Nanobody design against an Entamoeba TCTP domain-containing protein

Target sequence: MIVFADIFTDDEMFSDSFNPTVEGCMYVVKAKFVVKKEEDFGIACNADEDAEEGAAGEAGEANVEKVIDVVDNAHLVEQAFTKTEYMAHIKGYMKKMADYLQQNHPEKLDQFKVDATAFVKKVIGAFKDCSFYSGESCDTDNGMVAVAMYHDGVNPTFYFFKDGLKENKY

Starting nanobody (VHH) sequence: QVQLVESGGGLVQSGDSLRLSCTASGRSTDNFLLGWYRQAPGKRRELVADILFGILTKYADSVKGRFTISRDNTKDTVYLQMNSLKPEDTAVYYCNAEDRMRGENYWGKGTQVTVSS

In silico complex, binder last:
Amino acid sequence: MIVFADIFTDDEMFSDSFNPTVEGCMYVVKAKFVVKKEEDFGIACNADEDAEEGAAGEAGEANVEKVIDVVDNAHLVEQAFTKTEYMAHIKGYMKKMADYLQQNHPEKLDQFKVDATAFVKKVIGAFKDCSFYSGESCDTDNGMVAVAMYHDGVNPTFYFFKDGLKENKY
Amino acid sequence: QVQLVESGGGLVQSGDSLRLSCTASGRSTDNFLLGWYRQAPGKRRELVADILFGILTKYADSVKGRFTISRDNTKDTVYLQMNSLKPEDTAVYYCNAEDRMRGENYWGKGTQVTVSS
Repeated sequence: MIVFADIFTDDEMFSDSFNPTVEGCMYVVKAKFVVKKEEDFGIACNADEDAEEGAAGEAGEANVEKVIDVVDNAHLVEQAFTKTEYMAHIKGYMKKMADYLQQNHPEKLDQFKVDATAFVKKVIGAFKDCSFYSGESCDTDNGMVAVAMYHDGVNPTFYFFKDGLKENKY
Repeated sequence: QVQLVESGGGLVQSGDSLRLSCTASGRSTDNFLLGWYRQAPGKRRELVADILFGILTKYADSVKGRFTISRDNTKDTVYLQMNSLKPEDTAVYYCNAEDRMRGENYWGKGTQVTVSS
């Protein structure tokens, strides 16, 4: 299993179990809504049996929620950005990426600039249709903010900056 | 409102270099997509290069490796360094500033670049 972590924050962003593809400078993850149940399968025995308020019979209702699979797995945190706030973030992040690539992978810098320009223009142009997610630390000053788009109106597609990730093998 | 003034055009020989400047006045263009376009006689206006945040650059295939776009935020000026010029680079070069936050687009009046063989 390979976990893709933010090179600046070490936050885990996603794993290869989500079958990422590559588009330009981005990893692309087609996410899904999944049911996350907090009730455990009739495990009321030996717990304080005074749990009459819905002894297992409440399964599948008050404790059922739908979550986005990659968000739940990596503990990604949705960020409520205005367009101005996102522009400030992405400007700073692009500077960090350009500096990092210049120093560590200079051969990738020119292509990154081309691809990142195209992606940022797409996000700004469709800003109202985008959602934004940080890693678990919520360190948007230093780390990547992933962008989610609903291309089919049902399930989000997540975009992560490929060159801002490192691979951790487990 | 943003006003754009180009300078630096002229007549040069094949293989020469030339540097175009575009100075913006009015509002700050720090977050604008700034660019250079060109239009040769009988052709459509085409993107030559653009720059976002002074960092993110894109070039037309025909100018990659020869042209460099850059920005000086302290002067609200964007530059196009044109090296190894060819006769096919002959065109009117236009500065463009796009405010993607407001959906506004500004153009300069253009500067002529002529490359003789």

The site is a helical surface of the target, where hydrophobic Met87, Ile90, Met94, Val120 and Ile124 lie among Lys83, Lys91, Lys95, Lys113 and Lys121. The starting binder reaches it with all three loops, CDR1, CDR2 and CDR3. Numbering is sequential along each chain and follows no antibody scheme. All structures and outcomes here are a model's predictions, and none is a laboratory measurement. Each step applies swaps to the running best, initially the starting nanobody.

Step 1. Leu33→Ile + Leu56→Val + Lys58→Arg. In CDR1, Leu33 rests against target Lys121; in CDR2, Leu56 meets target Met94, Ala116 and Thr117, while Lys58 grazes target Val114. The variant ranks worse. The model cannot place it reliably, so no new contacts can be read and no single swap can be blamed.

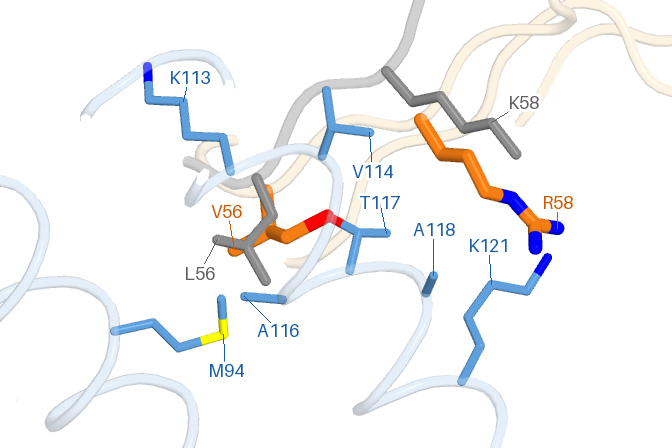
Leu56→Val and Lys58→Arg near target Met94, Val114, Ala116 and Thr117, with old side chains gray, new ones orange and target residues blue. Here and below, any dashes link polar atoms that lie close in one sampled model; the text counts only contacts that most of the models share.

Step 2. Asp30→Tyr + Asn31→Asp + Thr57→Tyr. In CDR1, Asp30 brushes target Lys91 and Asn31 lies against target Met87; Thr57 in CDR2 skims target Lys113, Val114 and Thr117. Predicted binding is reduced. No dependable arrangement emerges. Two bulky rings at the margins may be hard to accommodate, but the swaps are not separated.

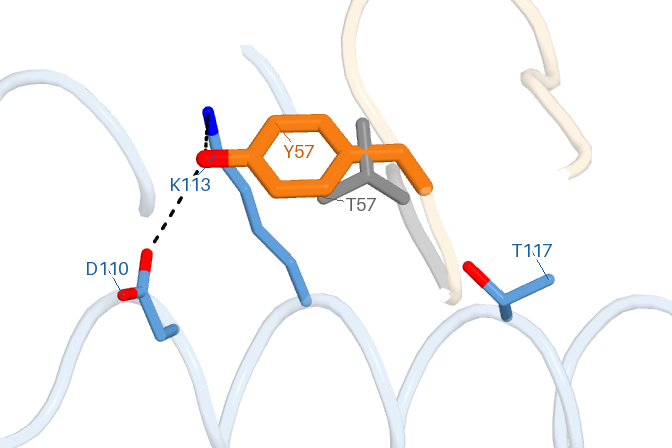
Thr57→Tyr beside target Asp110, Lys113 and Thr117.

Step 3. Asp30→Asn + Leu56→Tyr + Arg100→His. Asp30 just reaches target Lys91, and Leu56 sits against target Met94, Ala116 and Thr117. Arg100 in CDR3 contacts target Lys121 and Ile124, hydrogen-bonding to the former's backbone. By the model, this design is less likely to bind. Its placement is uncertain, leaving the cause open.

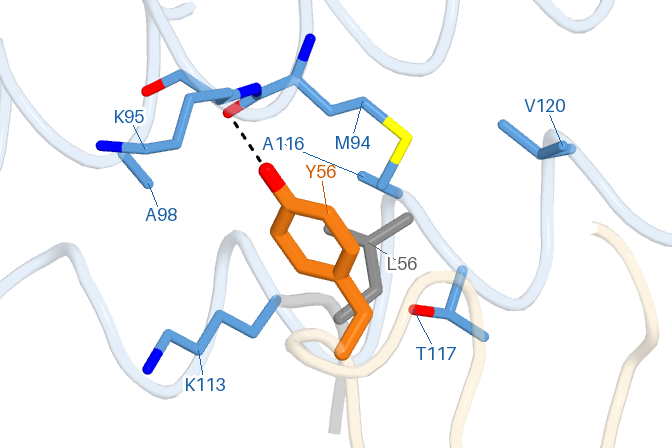
Leu56→Tyr among target Met94, Lys113, Ala116 and Thr117.

Step 4. Asp30→Leu + Leu33→Glu + Ile55→Leu. Each original residue meets a target lysine: Asp30 lightly touches Lys91, Leu33 leans on Lys121, and CDR2's Ile55 leans on Lys95. The combination ranks worse. Glutamate could in principle pair with lysine, but there is no trustworthy complex in which to check.

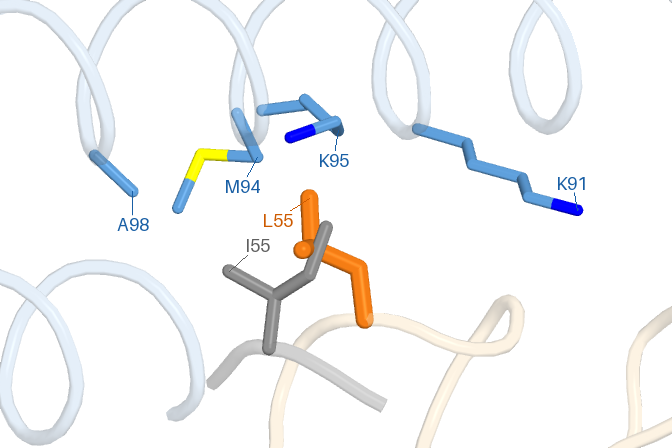
Ile55→Leu near target Lys91, Met94, Lys95 and Ala98.

Step 5. Ser28→Asp. This CDR1 serine makes no consistent contact with the target. Predicted binding is essentially unchanged. The aspartate also finds no steady partner, which probably explains why the added charge matters so little. The starting design remains the running best.

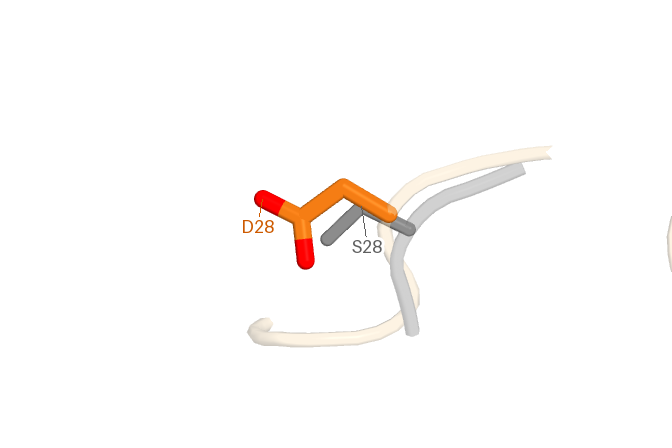
Ser28→Asp, with no target residue close enough to draw.

Step 6. Leu56→Val + Thr57→Asp + Met101→Trp. Leu56 contacts target Met94, Ala116 and Thr117, and Thr57 skirts target Lys113, Val114 and Thr117. Met101 in CDR3 lies across target Lys83, Thr84 and Met87. Predicted binding falls, and the model settles on no clear orientation. Shortening the leucine or replacing flexible methionine with a large rigid ring could each disturb the fit.

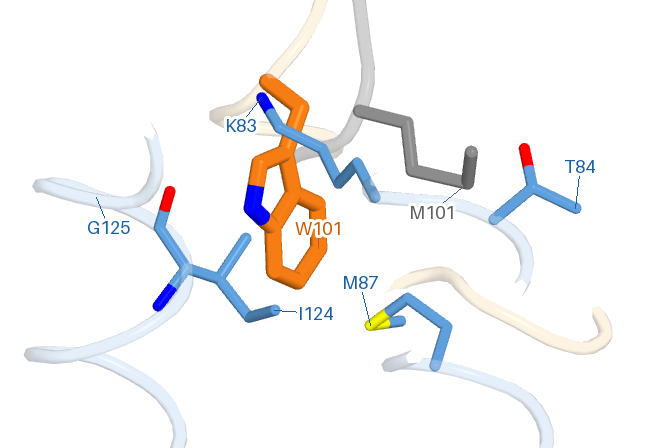
Met101→Trp, overlaid on the earlier design's pose, near target Lys83, Thr84 and Met87.

Step 7. Leu33→Tyr + Phe53→Tyr + Ile55→Phe. Leu33 and Ile55 rest on target Lys121 and Lys95 respectively, while Phe53 in CDR2 nestles against target Met87, Ile90 and Lys91. The result ranks worse than the running best. All three side chains grow, so crowding is plausible, although the complex is too uncertain to show it.

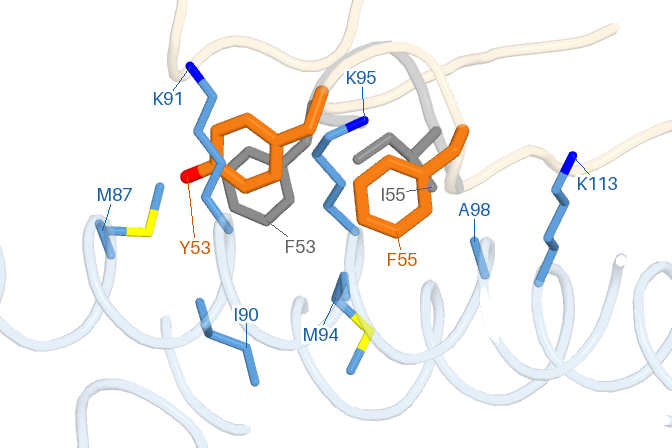
Phe53→Tyr and Ile55→Phe, superimposed on the earlier design's pose, with target Met87, Ile90, Lys91 and Lys95.

Step 8. Lys58→Thr. The CDR2 lysine makes only glancing contact with target Val114. Predicted binding is improved, and this becomes the running best. Thr58 lightly touches target Thr117 and Lys121. Target Val120 now meets binder Leu56 in place of Leu52, and binder Arg100 stops packing against target Lys121. These small shifts do not clearly explain the gain; removing a positive charge near a lysine-rich surface may help in this background.

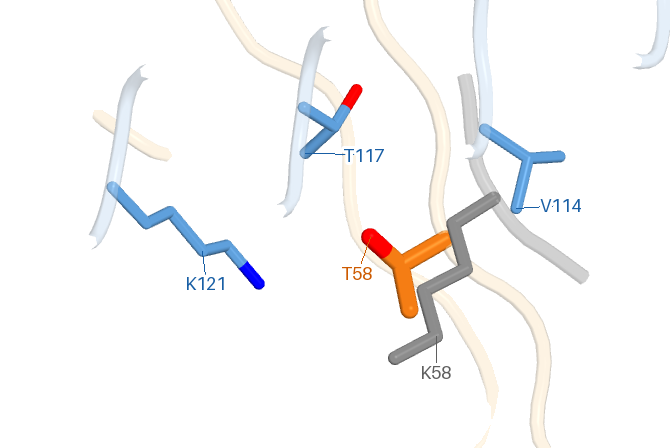
Lys58→Thr beside target Val114, Thr117 and Lys121.

Step 9. Asn31→Asp + Arg100→Ile. In the running best, Asn31 hydrogen-bonds to target Lys91, while Arg100 touches target Ile124 and hydrogen-bonds to the backbone of target Lys121. The pair ranks far better, and both swaps are carried forward. Asp31 forms a salt bridge with target Lys91 and contacts target Met87; Ile100 lies against target Met87 and Ile124. Contacts shift elsewhere too: binder Leu52 regains target Val120, and binder Asp50 loses its salt bridge to target Lys121. Better charge matching and added hydrophobic packing are the likely reasons, though neither swap can be credited alone.

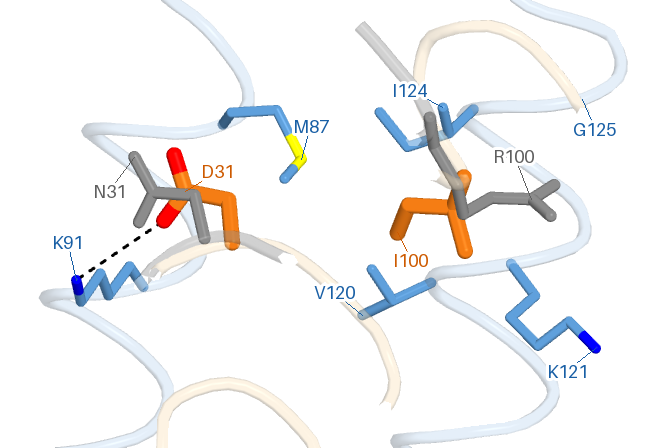
Asn31→Asp and Arg100→Ile with target Met87, Lys91, Lys121 and Ile124.

Step 10. Phe53→Asp. The ring now touches target Met87, Ile90, Lys91, Met94 and Val120. Predicted binding is greatly reduced. Asp53 keeps only target Lys91, with which it forms a salt bridge, and binder Leu52 and Leu56 lose target Val120 and Ala116 respectively. A charge pair apparently cannot replace a ring filling the hydrophobic center of the site.

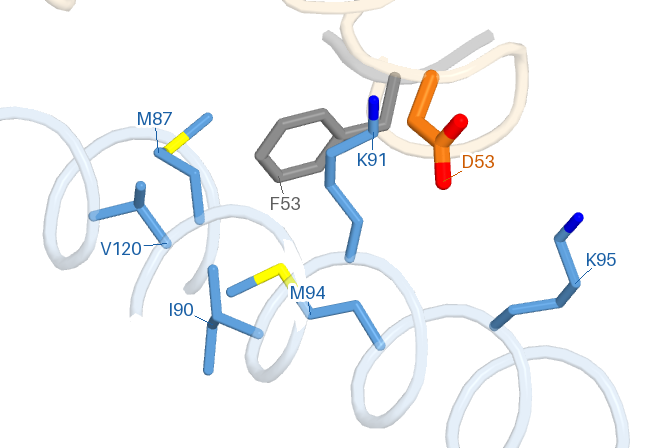
Phe53→Asp amid target Met87, Ile90, Lys91, Met94 and Val120.

Step 11. Leu56→Tyr. The leucine sits against target Met94, Lys113, Ala116 and Thr117. The model finds the variant less likely to bind. Tyr56 hydrogen-bonds to the backbone of target Met94 and reaches target Ala98 and Phe112, giving up Thr117. Meanwhile binder Leu52 loses target Val120, and binder Ile100 loses target Ile124. The larger ring may gain its local contacts by shifting the binder away from others.

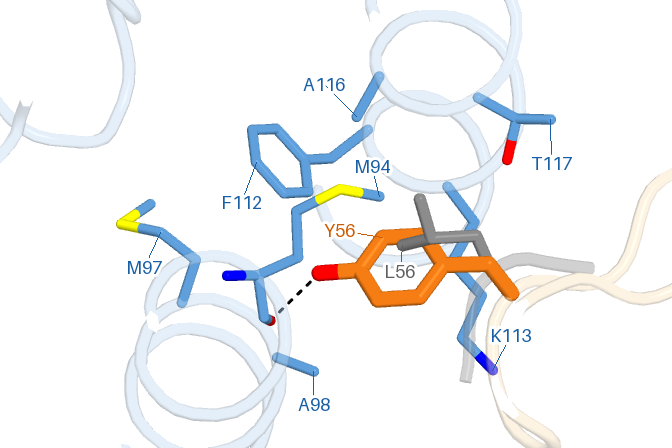
Leu56→Tyr with target Met94, Ala98, Phe112, Lys113 and Ala116.

Step 12. Phe53→Asn. The phenylalanine spans target Met87, Ile90, Lys91, Met94 and Val120. This design ranks far worse. Asn53 touches only target Lys91. Because neutral asparagine fares poorly just as aspartate does, the lost nonpolar bulk is a likelier cause than charge.

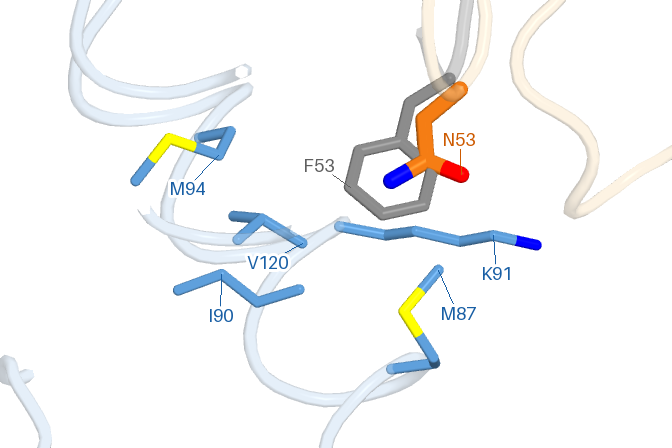
Phe53→Asn facing target Met87, Ile90, Lys91, Met94 and Val120.

Step 13. Leu33→Glu + Leu56→Asn + Glu98→Gln. Leu33 rests on target Lys121, which also forms a salt bridge with Glu98 of CDR3. Leu56 covers target Met94, Lys113, Ala116 and Thr117. Predicted binding drops sharply, and the binder has no reliable position. Making two hydrophobic contacts polar while neutralizing a salt-bridge partner offers several possible causes.

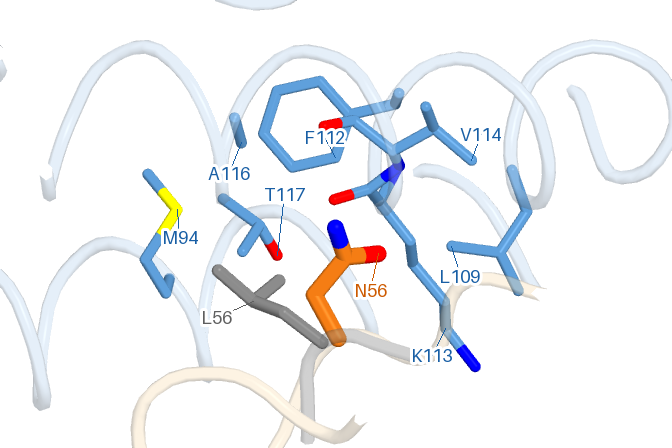
Leu56→Asn, placed on the earlier design's pose, near target Met94, Lys113, Ala116 and Thr117.

Step 14. Phe53→Tyr + Ile55→Trp + Glu98→Gln. Phe53 occupies the hydrophobic center, Ile55 leans on target Lys95, and Glu98 pairs with target Lys121. By the model, binding is far less likely. Tyr53 retains only target Met87 and Lys91, Trp55 spreads over target Met94, Lys95 and Ala98, and Gln98 hardly reaches target Lys121. Binder Leu52, Leu56 and Ile100 also lose packing. The tryptophan's wider reach seemingly cannot offset the lost central contacts and salt bridge, but individual effects remain unresolved.

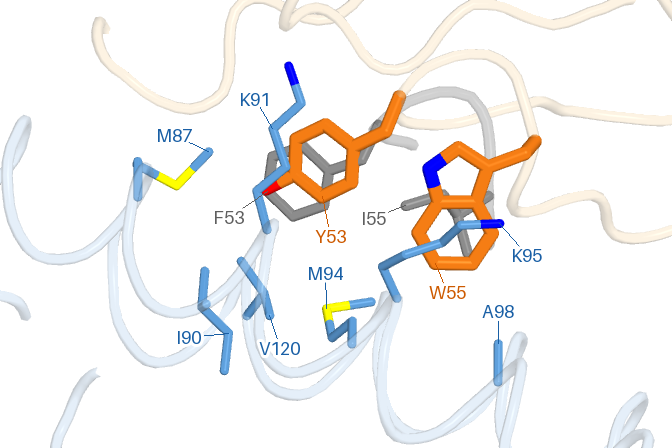
Phe53→Tyr and Ile55→Trp near target Met87, Lys91, Met94, Lys95 and Ala98.

Step 15. Ser28→Asp + Asp30→Ala + Thr58→Lys. Ser28 has no steady target partner, Asp30 grazes target Lys91, and Thr58 contacts target Val114. The variant ranks better and becomes the running best. Each new residue touches what its predecessor does, so the contacts do not explain the gain. Lysine's return undoes step 8, suggesting that threonine is not essential at binder position 58.

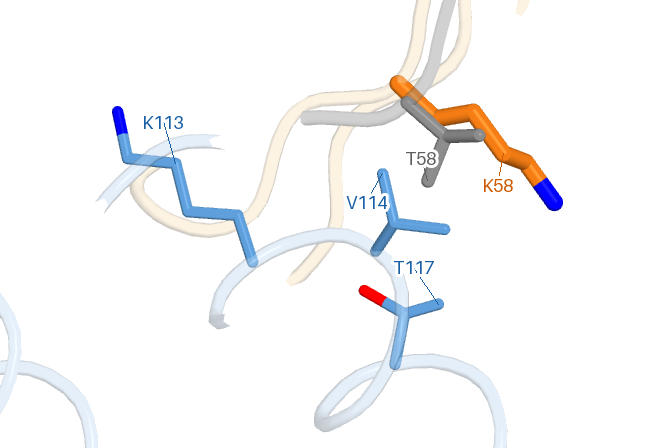
Thr58→Lys beside target Lys113, Val114 and Thr117.

Step 16. Lys58→Phe + Ile100→Val. Lys58 lies against target Val114, and Ile100 now meets target Met87, Lys121 and Ile124. Predicted binding is much reduced. Phe58 only brushes target Val114 and Thr117, while Val100 keeps target Met87 and Ile124 but loses Lys121. Binder Asp31 loses target Met87, binder Phe53 loses target Met94, and binder Met101 loses its backbone hydrogen bond to target Lys83. Either swap might unsettle the wider fit.

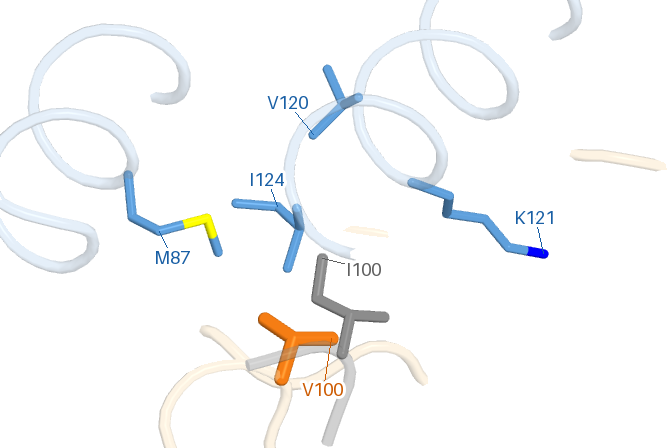
Ile100→Val with target Met87, Val120, Lys121 and Ile124.

The best design overall comes from step 15 and ranks far better than the start. It carries Ser28→Asp + Asp30→Ala + Asn31→Asp + Arg100→Ile, and the model is confident about its interface.

Final sequence: QVQLVESGGGLVQSGDSLRLSCTASGRDTADFLLGWYRQAPGKRRELVADILFGILTKYADSVKGRFTISRDNTKDTVYLQMNSLKPEDTAVYYCNAEDIMRGENYWGKGTQVTVSS

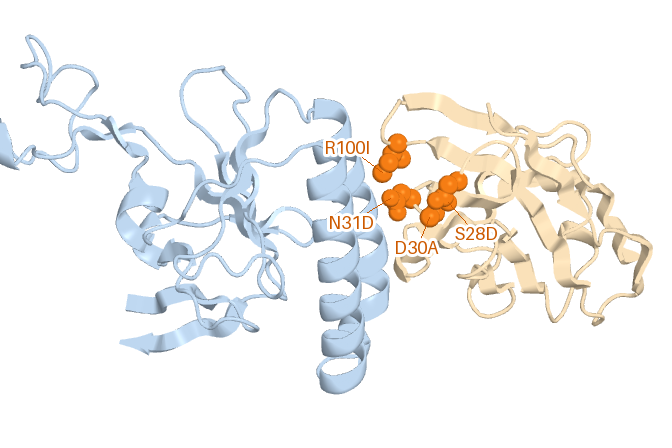
The whole final complex, with the target pale blue, the binder pale orange and side chains that differ from the start as orange spheres.

For this target, the predictions favor a hydrophobic center flanked by acidic partners for its lysines. The clearest requirement is binder Phe53, covering target Met87, Ile90, Met94 and Val120. Around it, the favored binder keeps medium-sized nonpolar side chains at Leu33, Leu52, Ile55 and Leu56, with Ile100 against target Met87 and Ile124, and Met101 against target Lys83, Thr84 and Met87. Binder Asp31 and Glu98 pair with target Lys91 and Lys121, although the evidence for these acids and for Ile100 comes only from combined swaps. Binder positions 28, 30 and 58 appear more adaptable. The predictions argue against small polar residues at position 53 and tyrosine at 56 and, less directly, against neutralizing Glu98, shortening Ile100 or enlarging several contact residues at once.